# Shaping a nanobody against a thioredoxin family protein

How does a binder grip a surface where acidic side chains lie among small hydrophobic patches and exposed backbone? Polar groups need new partners when they lose their water, while nonpolar ones need a close fit. That is the problem posed by this site on a thioredoxin family protein from a Flavobacteriaceae bacterium. All structures and binding effects here are model predictions, so experiments might show something different.

Target sequence: MARFGDLIDIEVPVLLEFYIEQDEISNTMYPVLKDVANALGKKAKVIKIDLEKNNKLAEALRIKGAPTLMIYKRGEMKWRQSGDEDANSLIDRLKDFCEN

Starting nanobody (VHH): QVQLVESGGGLVQAGGSLRLSCAASGAVSSLSAMTWFRQAPGKEREFVAAVGLNSGYSTYLPSVKGRFTISRDNAKNTVYLQMSSLKPEDTAVYYCGGVERSGWSYKEKYKYWGQGTQVTVSS

Folding the sequences together gives this model.
Amino acid sequence: MARFGDLIDIEVPVLLEFYIEQDEISNTMYPVLKDVANALGKKAKVIKIDLEKNNKLAEALRIKGAPTLMIYKRGEMKWRQSGDEDANSLIDRLKDFCEN
Amino acid sequence: QVQLVESGGGLVQAGGSLRLSCAASGAVSSLSAMTWFRQAPGKEREFVAAVGLNSGYSTYLPSVKGRFTISRDNAKNTVYLQMSSLKPEDTAVYYCGGVERSGWSYKEKYKYWGQGTQVTVSS
């Protein structure tokens, strides 16, 4: 897997979901992220990161549980939220960063 | 602090229906999800259904998919489990669980539980 820094230091906004495999609440995000990716296409990137396979990163980012959502652009965190979110809200947030 | 109270359990014949309710009170805005689990005598607690409180999407135990529906009424801070086509193997105590948005370890998923409601399905 590419280094975390390489994933988030790109010109389009990056939506990250930190998830736990077979977690019932993380699983509610799958259709949400599909809708976001379909709506924004190449204007944003959607990446899922397995928390249990990335323990050191989770500790460094102080992630307490799953799902945890983050938006990065050019290596800078622009927003984060613990818990799930709906697609329209995420699309709206990502659009704020697509042109900058 | 969140309190969860289940209701709606009872005795029903196979093929019948029940609707369980889970009323949430207290700091309900701190929840990210609500779930149903069940526990039959001598068995471990088993996941049944969950709903993401922001996403609105639900997930189900495969054996109940198509028979059970989880839903919610935001105005009442209440989550429902509509159970239909009930089978004797659905007999269990049903528990409502709550997942707090923050302040918990990612290995500790469910912080709040109700007292449980008994569902008994006779053949």

Numbering is sequential along each chain, not by an antibody scheme. Each step is compared with the working design, the best so far, and its swaps carry forward only where stated.

## Step 1: R101Q

Binder R101, in CDR3, rests against target S82 and hydrogen-bonds to its backbone. Is R101Q bad news for binding?

Result: Yes, predicted binding suffers. The model cannot place the variant reliably. Glutamine may lack the reach or charge that suits arginine to this acidic surface.

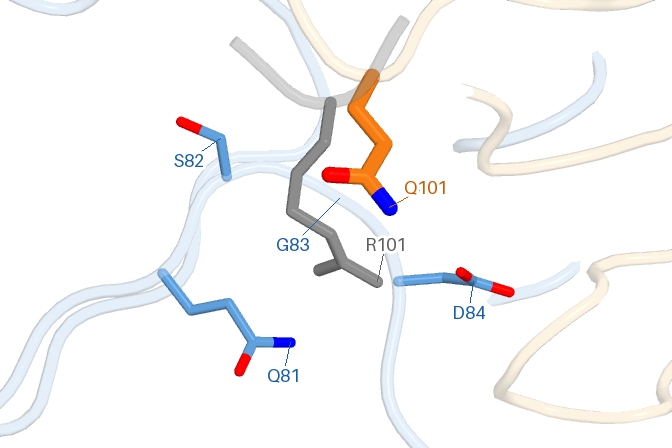
R101Q beside target S82 and G83, with the old side chain gray, the new one orange and target residues blue. In every panel, a dashed line is a polar contact in that particular model; the text follows the consensus of the predictions, so the two can differ.

## Step 2: V99L

Binder V99, in CDR3, lies against target I25. Would V99L count as an affinity-maturing swap?

Result: No, it erodes predicted affinity. No dependable pose emerges. Both side chains are hydrophobic, so leucine's size or shape is the likely difficulty.

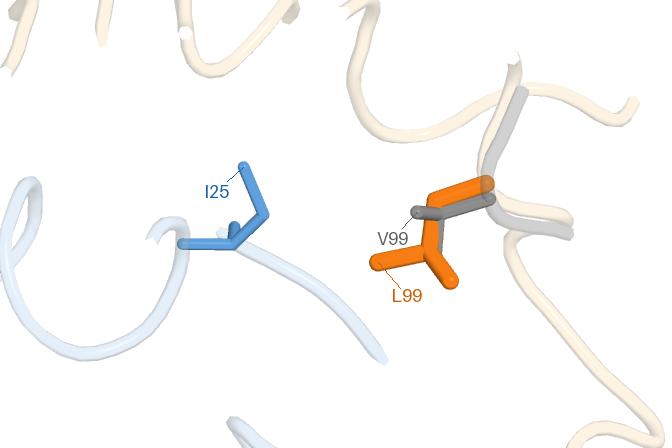
V99L beside target I25.

## Step 3: S32D

Binder S32, in CDR1, grazes target G83 and D84. How would you characterise the effect of S32D?

Result: Unfavourable: modelled binding suffers. The binding geometry becomes uncertain, perhaps because a new carboxylate is repelled by target D84.

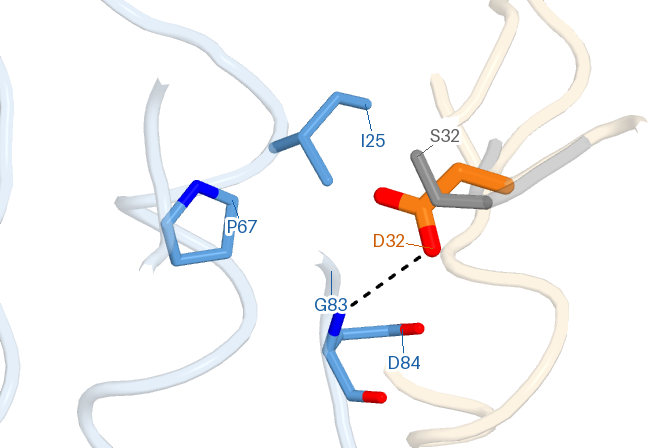
S32D near target G83 and D84.

## Step 4: N54Q/S102D

Binder N54, in CDR2, contacts target D84 and hydrogen-bonds to it through both backbone and side chain. Binder S102, in CDR3, has no consistent partner. Is N54Q/S102D bad news for binding?

Result: No, good news: predicted binding rises, and both swaps enter the working design. Q54 keeps the backbone bond, gives up the side-chain bonds and lies against target D84 and E85. D102 meets target K64 and hydrogen-bonds to target S82. An acid near lysine plausibly helps, but neither swap can be credited alone.

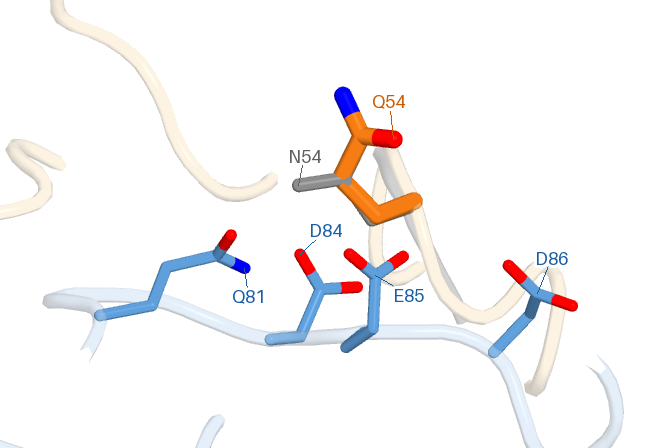
N54Q beside target D84, E85 and D86.

## Step 5: S32R/G52L

Binder S32 skims target I25, G83 and D84, while binder G52, in CDR2, just reaches target T28 and D84. Would S32R/G52L mature affinity?

Result: No, it sharply erodes predicted affinity. The model finds no convincing arrangement. Two small residues become bulky, so crowding is plausible at either position.

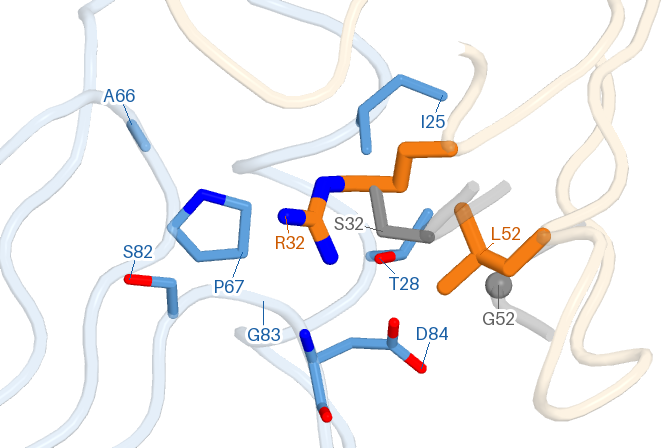
S32R/G52L near target I25, T28, G83 and D84.

## Step 6: G52E/S55I

Binder G52 lightly contacts target T28 and D84. Its CDR2 neighbour S55 sits against that aspartate, bonding through backbone and hydroxyl. What is the effect of G52E/S55I?

Result: Unfavourable: computed binding suffers. E52 brings a like charge against target D84, and I55 touches target D84 and E85 without hydrogen bonds. The pose shifts, and although binder Y57 and W104 gain contacts, binder L53 and Q54 lose their backbone bonds to D84. Repulsion and lost bonds may both contribute.

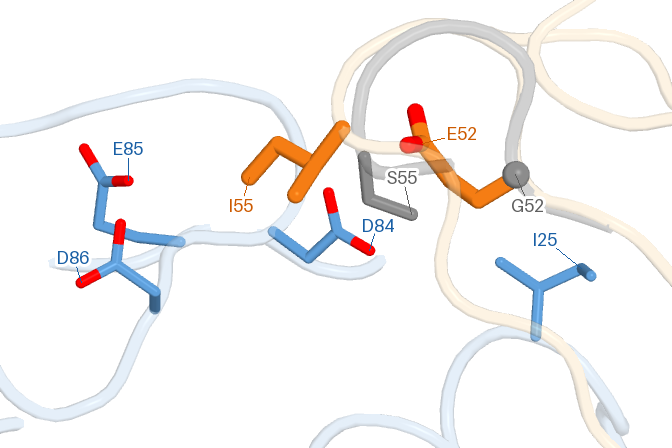
G52E/S55I near target D84 and E85, with the old binder laid onto the new pose.

## Step 7: T59I

Binder T59, in CDR2, hydrogen-bonds to the backbone of target E24 and leans on target N27 and T28. Is T59I bad news for binding?

Result: Yes, predicted binding suffers badly. No trustworthy pose is found. Isoleucine is larger and lacks a hydroxyl, which probably suits this polar stretch of helix poorly.

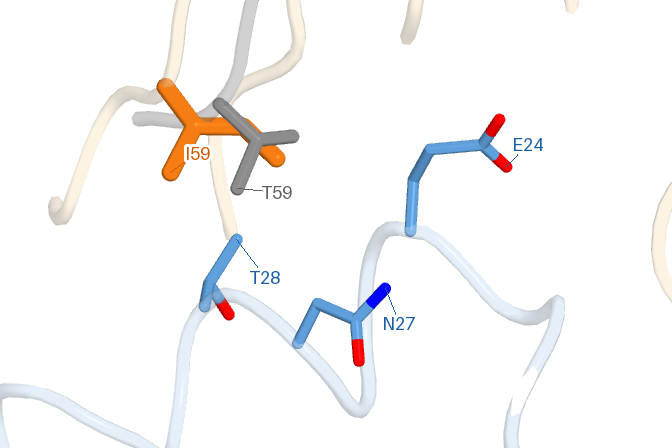
T59I beside target E24, N27 and T28.

## Step 8: Q54A/S55T

Binder Q54 and S55 both touch target D84 and bond to it through their backbones. Q54 also meets target E85, and S55 adds a hydroxyl bond to D84. Would Q54A/S55T be affinity-maturing?

Result: No, predicted affinity falls steeply. The complex is too uncertain to read contacts from. Alanine may sacrifice packing, or threonine's branch may crowd the loop; the two cannot be separated here.

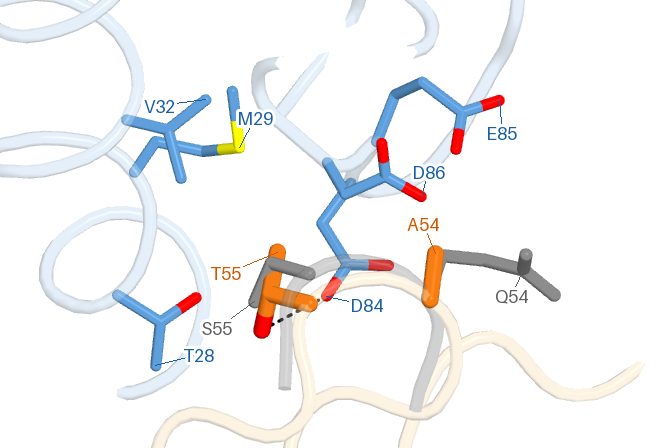
Q54A/S55T near target D84, E85 and D86.

## Step 9: W104F

Binder W104, in CDR3, nestles against target L51, A58, I63 and K64 and hydrogen-bonds to the I63 backbone. How would you characterise W104F?

Result: Neutral: predicted binding is about the same, and the working design keeps tryptophan. F104 loses the hydrogen bond and the contact with target A58 but gains target I20 and G65. Aromatic packing seems sufficient here.

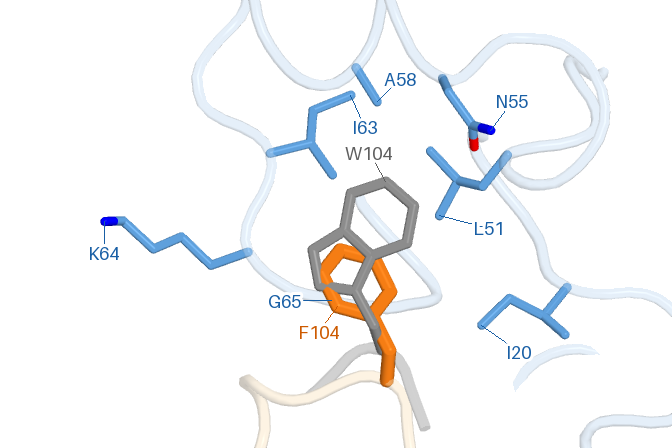
W104F among target I20, L51, I63 and K64.

## Step 10: W104Y

Binder W104 starts from the same contacts, including its bond to the backbone of target I63. Is W104Y bad news for binding?

Result: Yes, modelled binding suffers. Y104 keeps that bond and touches target L51, I63, K64 and G65, so the contacts do not explain the decline. Since phenylalanine is tolerated, the cost of burying a hydroxyl is one possibility.

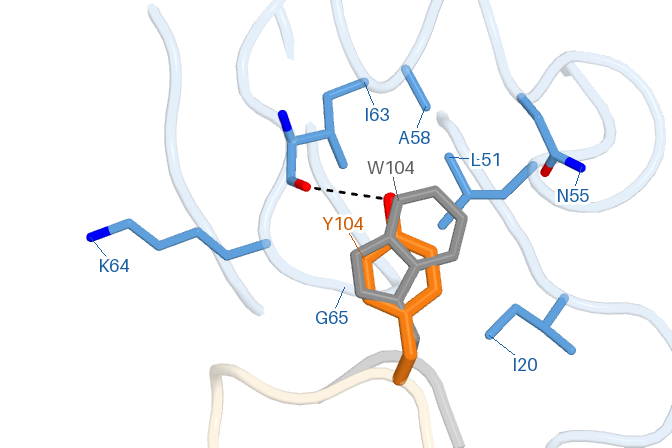
W104Y among target L51, I63, K64 and G65.

## Step 11: G103Y

Binder G103, in CDR3, shares a backbone-to-backbone hydrogen bond with target K64. Would G103Y mature affinity?

Result: No, it erodes predicted affinity. Y103 reaches target D23, I25, A66 and P67, hydrogen-bonding to D23 and A66, and binder K109 gains a salt bridge to target E24. However, the K64 bond disappears, and binder W104 loses target L51, A58 and its bond to I63. The ring apparently displaces more useful contacts than it adds.

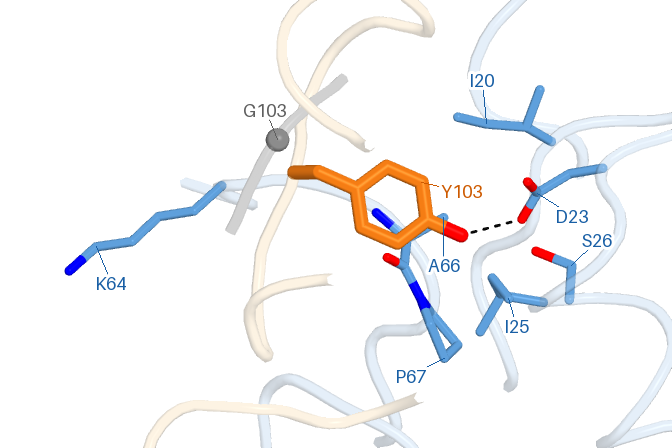
G103Y near target D23, I25, K64 and A66.

## Step 12: G52H

Binder G52 makes only glancing contact with target T28 and D84. What effect does G52H have on binding?

Result: Unfavourable: predicted binding suffers. H52 hydrogen-bonds to both and touches target I25, while binder F37 and W104 gain contacts. Yet binder L53 and Q54 lose their backbone bonds to target D84, as in step 6. Glycine probably leaves the room this loop needs to settle around the aspartate.

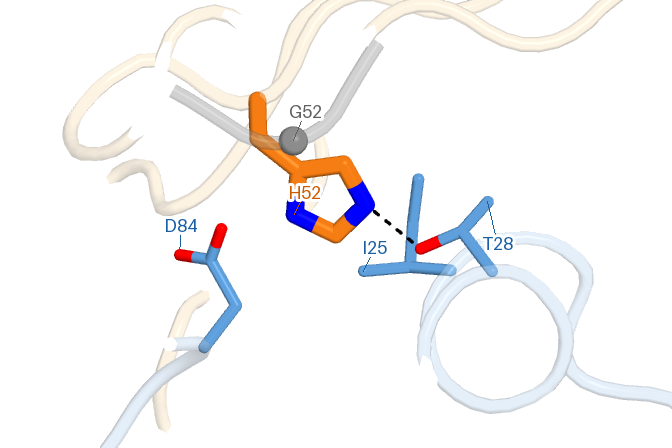
G52H beside target I25, T28 and D84.

## Step 13: G103Y/K109L

Binder G103 bonds to the backbone of target K64. Binder K109, also in CDR3, forms a salt bridge with target D23 and bonds to the backbone of target A66. Is G103Y/K109L bad news for binding?

Result: Yes, predicted binding suffers severely. The nanobody has no well-defined placement. The drop exceeds that for G103Y alone, suggesting that lysine's polar contacts matter, at least alongside that tyrosine.

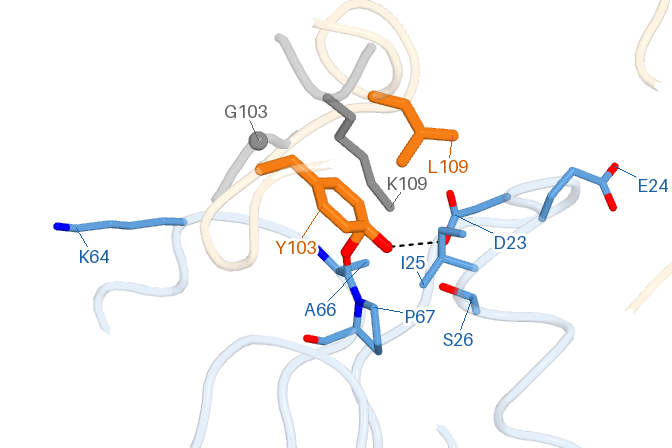
G103Y/K109L near target D23, E24, K64 and A66.

## Step 14: S55N

Binder S55 rests on target D84, bonding through both backbone and hydroxyl. Would S55N count as affinity-maturing?

Result: Yes, it matures predicted affinity and joins the working design. Binder N55 keeps both kinds of bond to D84, adds bonds to the side chain and backbone of target T28, and contacts target V32 and D86. Binder W104 also gains target G65. The amide likely helps by bridging the helix and the acidic loop.

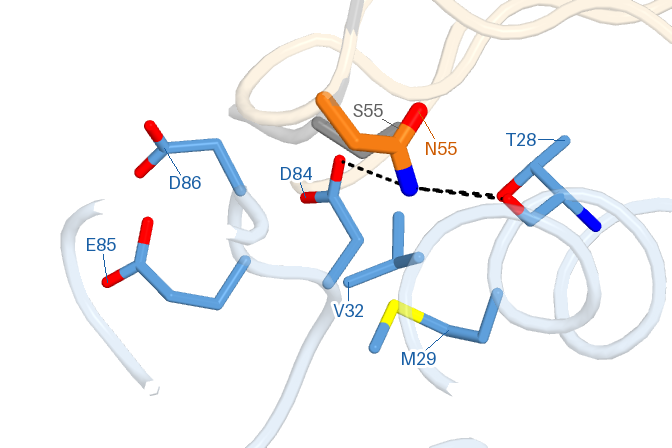
S55N among target T28, V32, D84 and D86.

## Step 15: T59I

In the updated working design, binder T59 touches target N27 and bonds to the backbone of target E24. How would you characterise T59I now?

Result: Unfavourable: computed binding suffers, though less drastically than in step 7. I59 keeps the N27 contact but cannot make the bond, and binder N55 loses its packing against target T28. The smaller, polar threonine again seems the better fit.

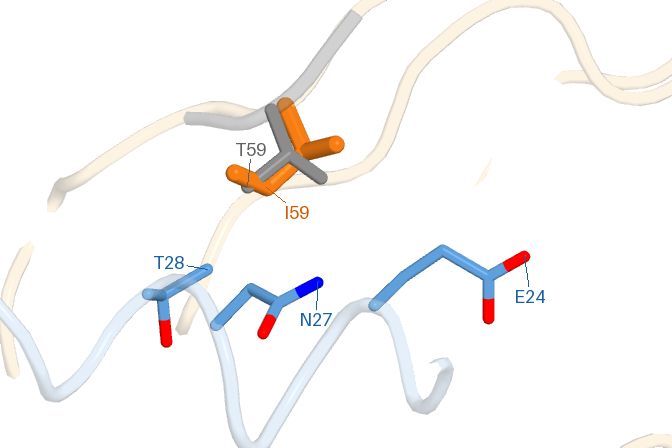
T59I near target E24, N27 and T28.

## Step 16: A33G

Binder A33, in CDR1, sits against target I25. Is A33G bad news for binding?

Result: No, good news: predicted binding rises, and the swap is kept. G33 only brushes I25. Binder N55 and W104 lose packing against target T28 and G65 respectively, and binder T59 loses its bond to target E24. These losses do not explain the gain, though glycine might relieve strain.

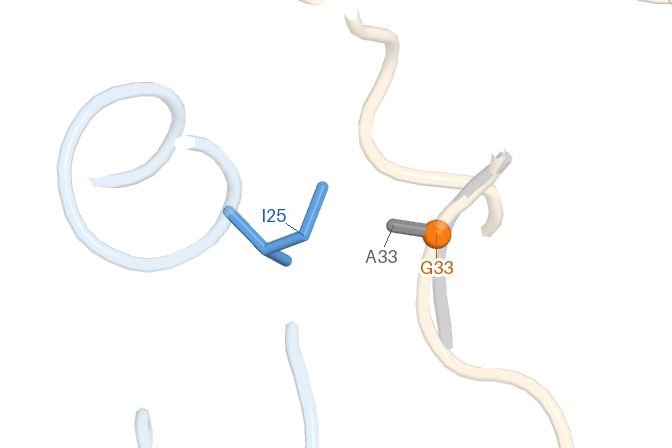
A33G beside target I25.

## The final design

The best design overall carries A33G/N54Q/S55N/S102D. It is predicted to bind far better than the starting nanobody, and its interface is modelled with confidence.

Final sequence: QVQLVESGGGLVQAGGSLRLSCAASGAVSSLSGMTWFRQAPGKEREFVAAVGLQNGYSTYLPSVKGRFTISRDNAKNTVYLQMSSLKPEDTAVYYCGGVERDGWSYKEKYKYWGQGTQVTVSS

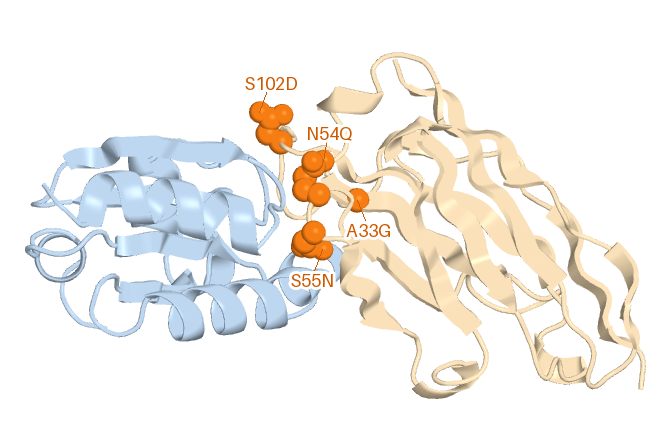
The whole final complex, with the target pale blue, the binder pale orange and side chains that differ from the start as orange spheres.

## What this target wants from a binder

The predictions favour a CDR2 that holds target D84 through the backbone of binder residues 53 to 55, with glycine at 52 and an asparagine at 55 that also reaches target T28. Along the target helix, binder Y57 covers T28, P31 and V32. Threonine is preferred to isoleucine at binder position 59, although its hydrogen bond appears dispensable. Beside target I25, smaller binder residues fare better: valine over leucine at 99, and glycine over alanine at 33.

In CDR3, the predictions favour R101 against the backbone of target S82, and D102 (gained together with Q54) and G103 against target K64. Binder K109 and Y110 supply a positive charge and a hydroxyl for target E24, while binder Y106 covers target I20 and G65. Tryptophan or phenylalanine is preferred to tyrosine at binder position 104, although it is not among the final model's main contacts.

The predictions argue against an acid at binder position 32, bulk at 52 or 103, and hydrophobic replacements for the polar residues at 59 and probably 109. Extra contacts are not expected to help when they cost the backbone hydrogen bonds to target D84 or K64.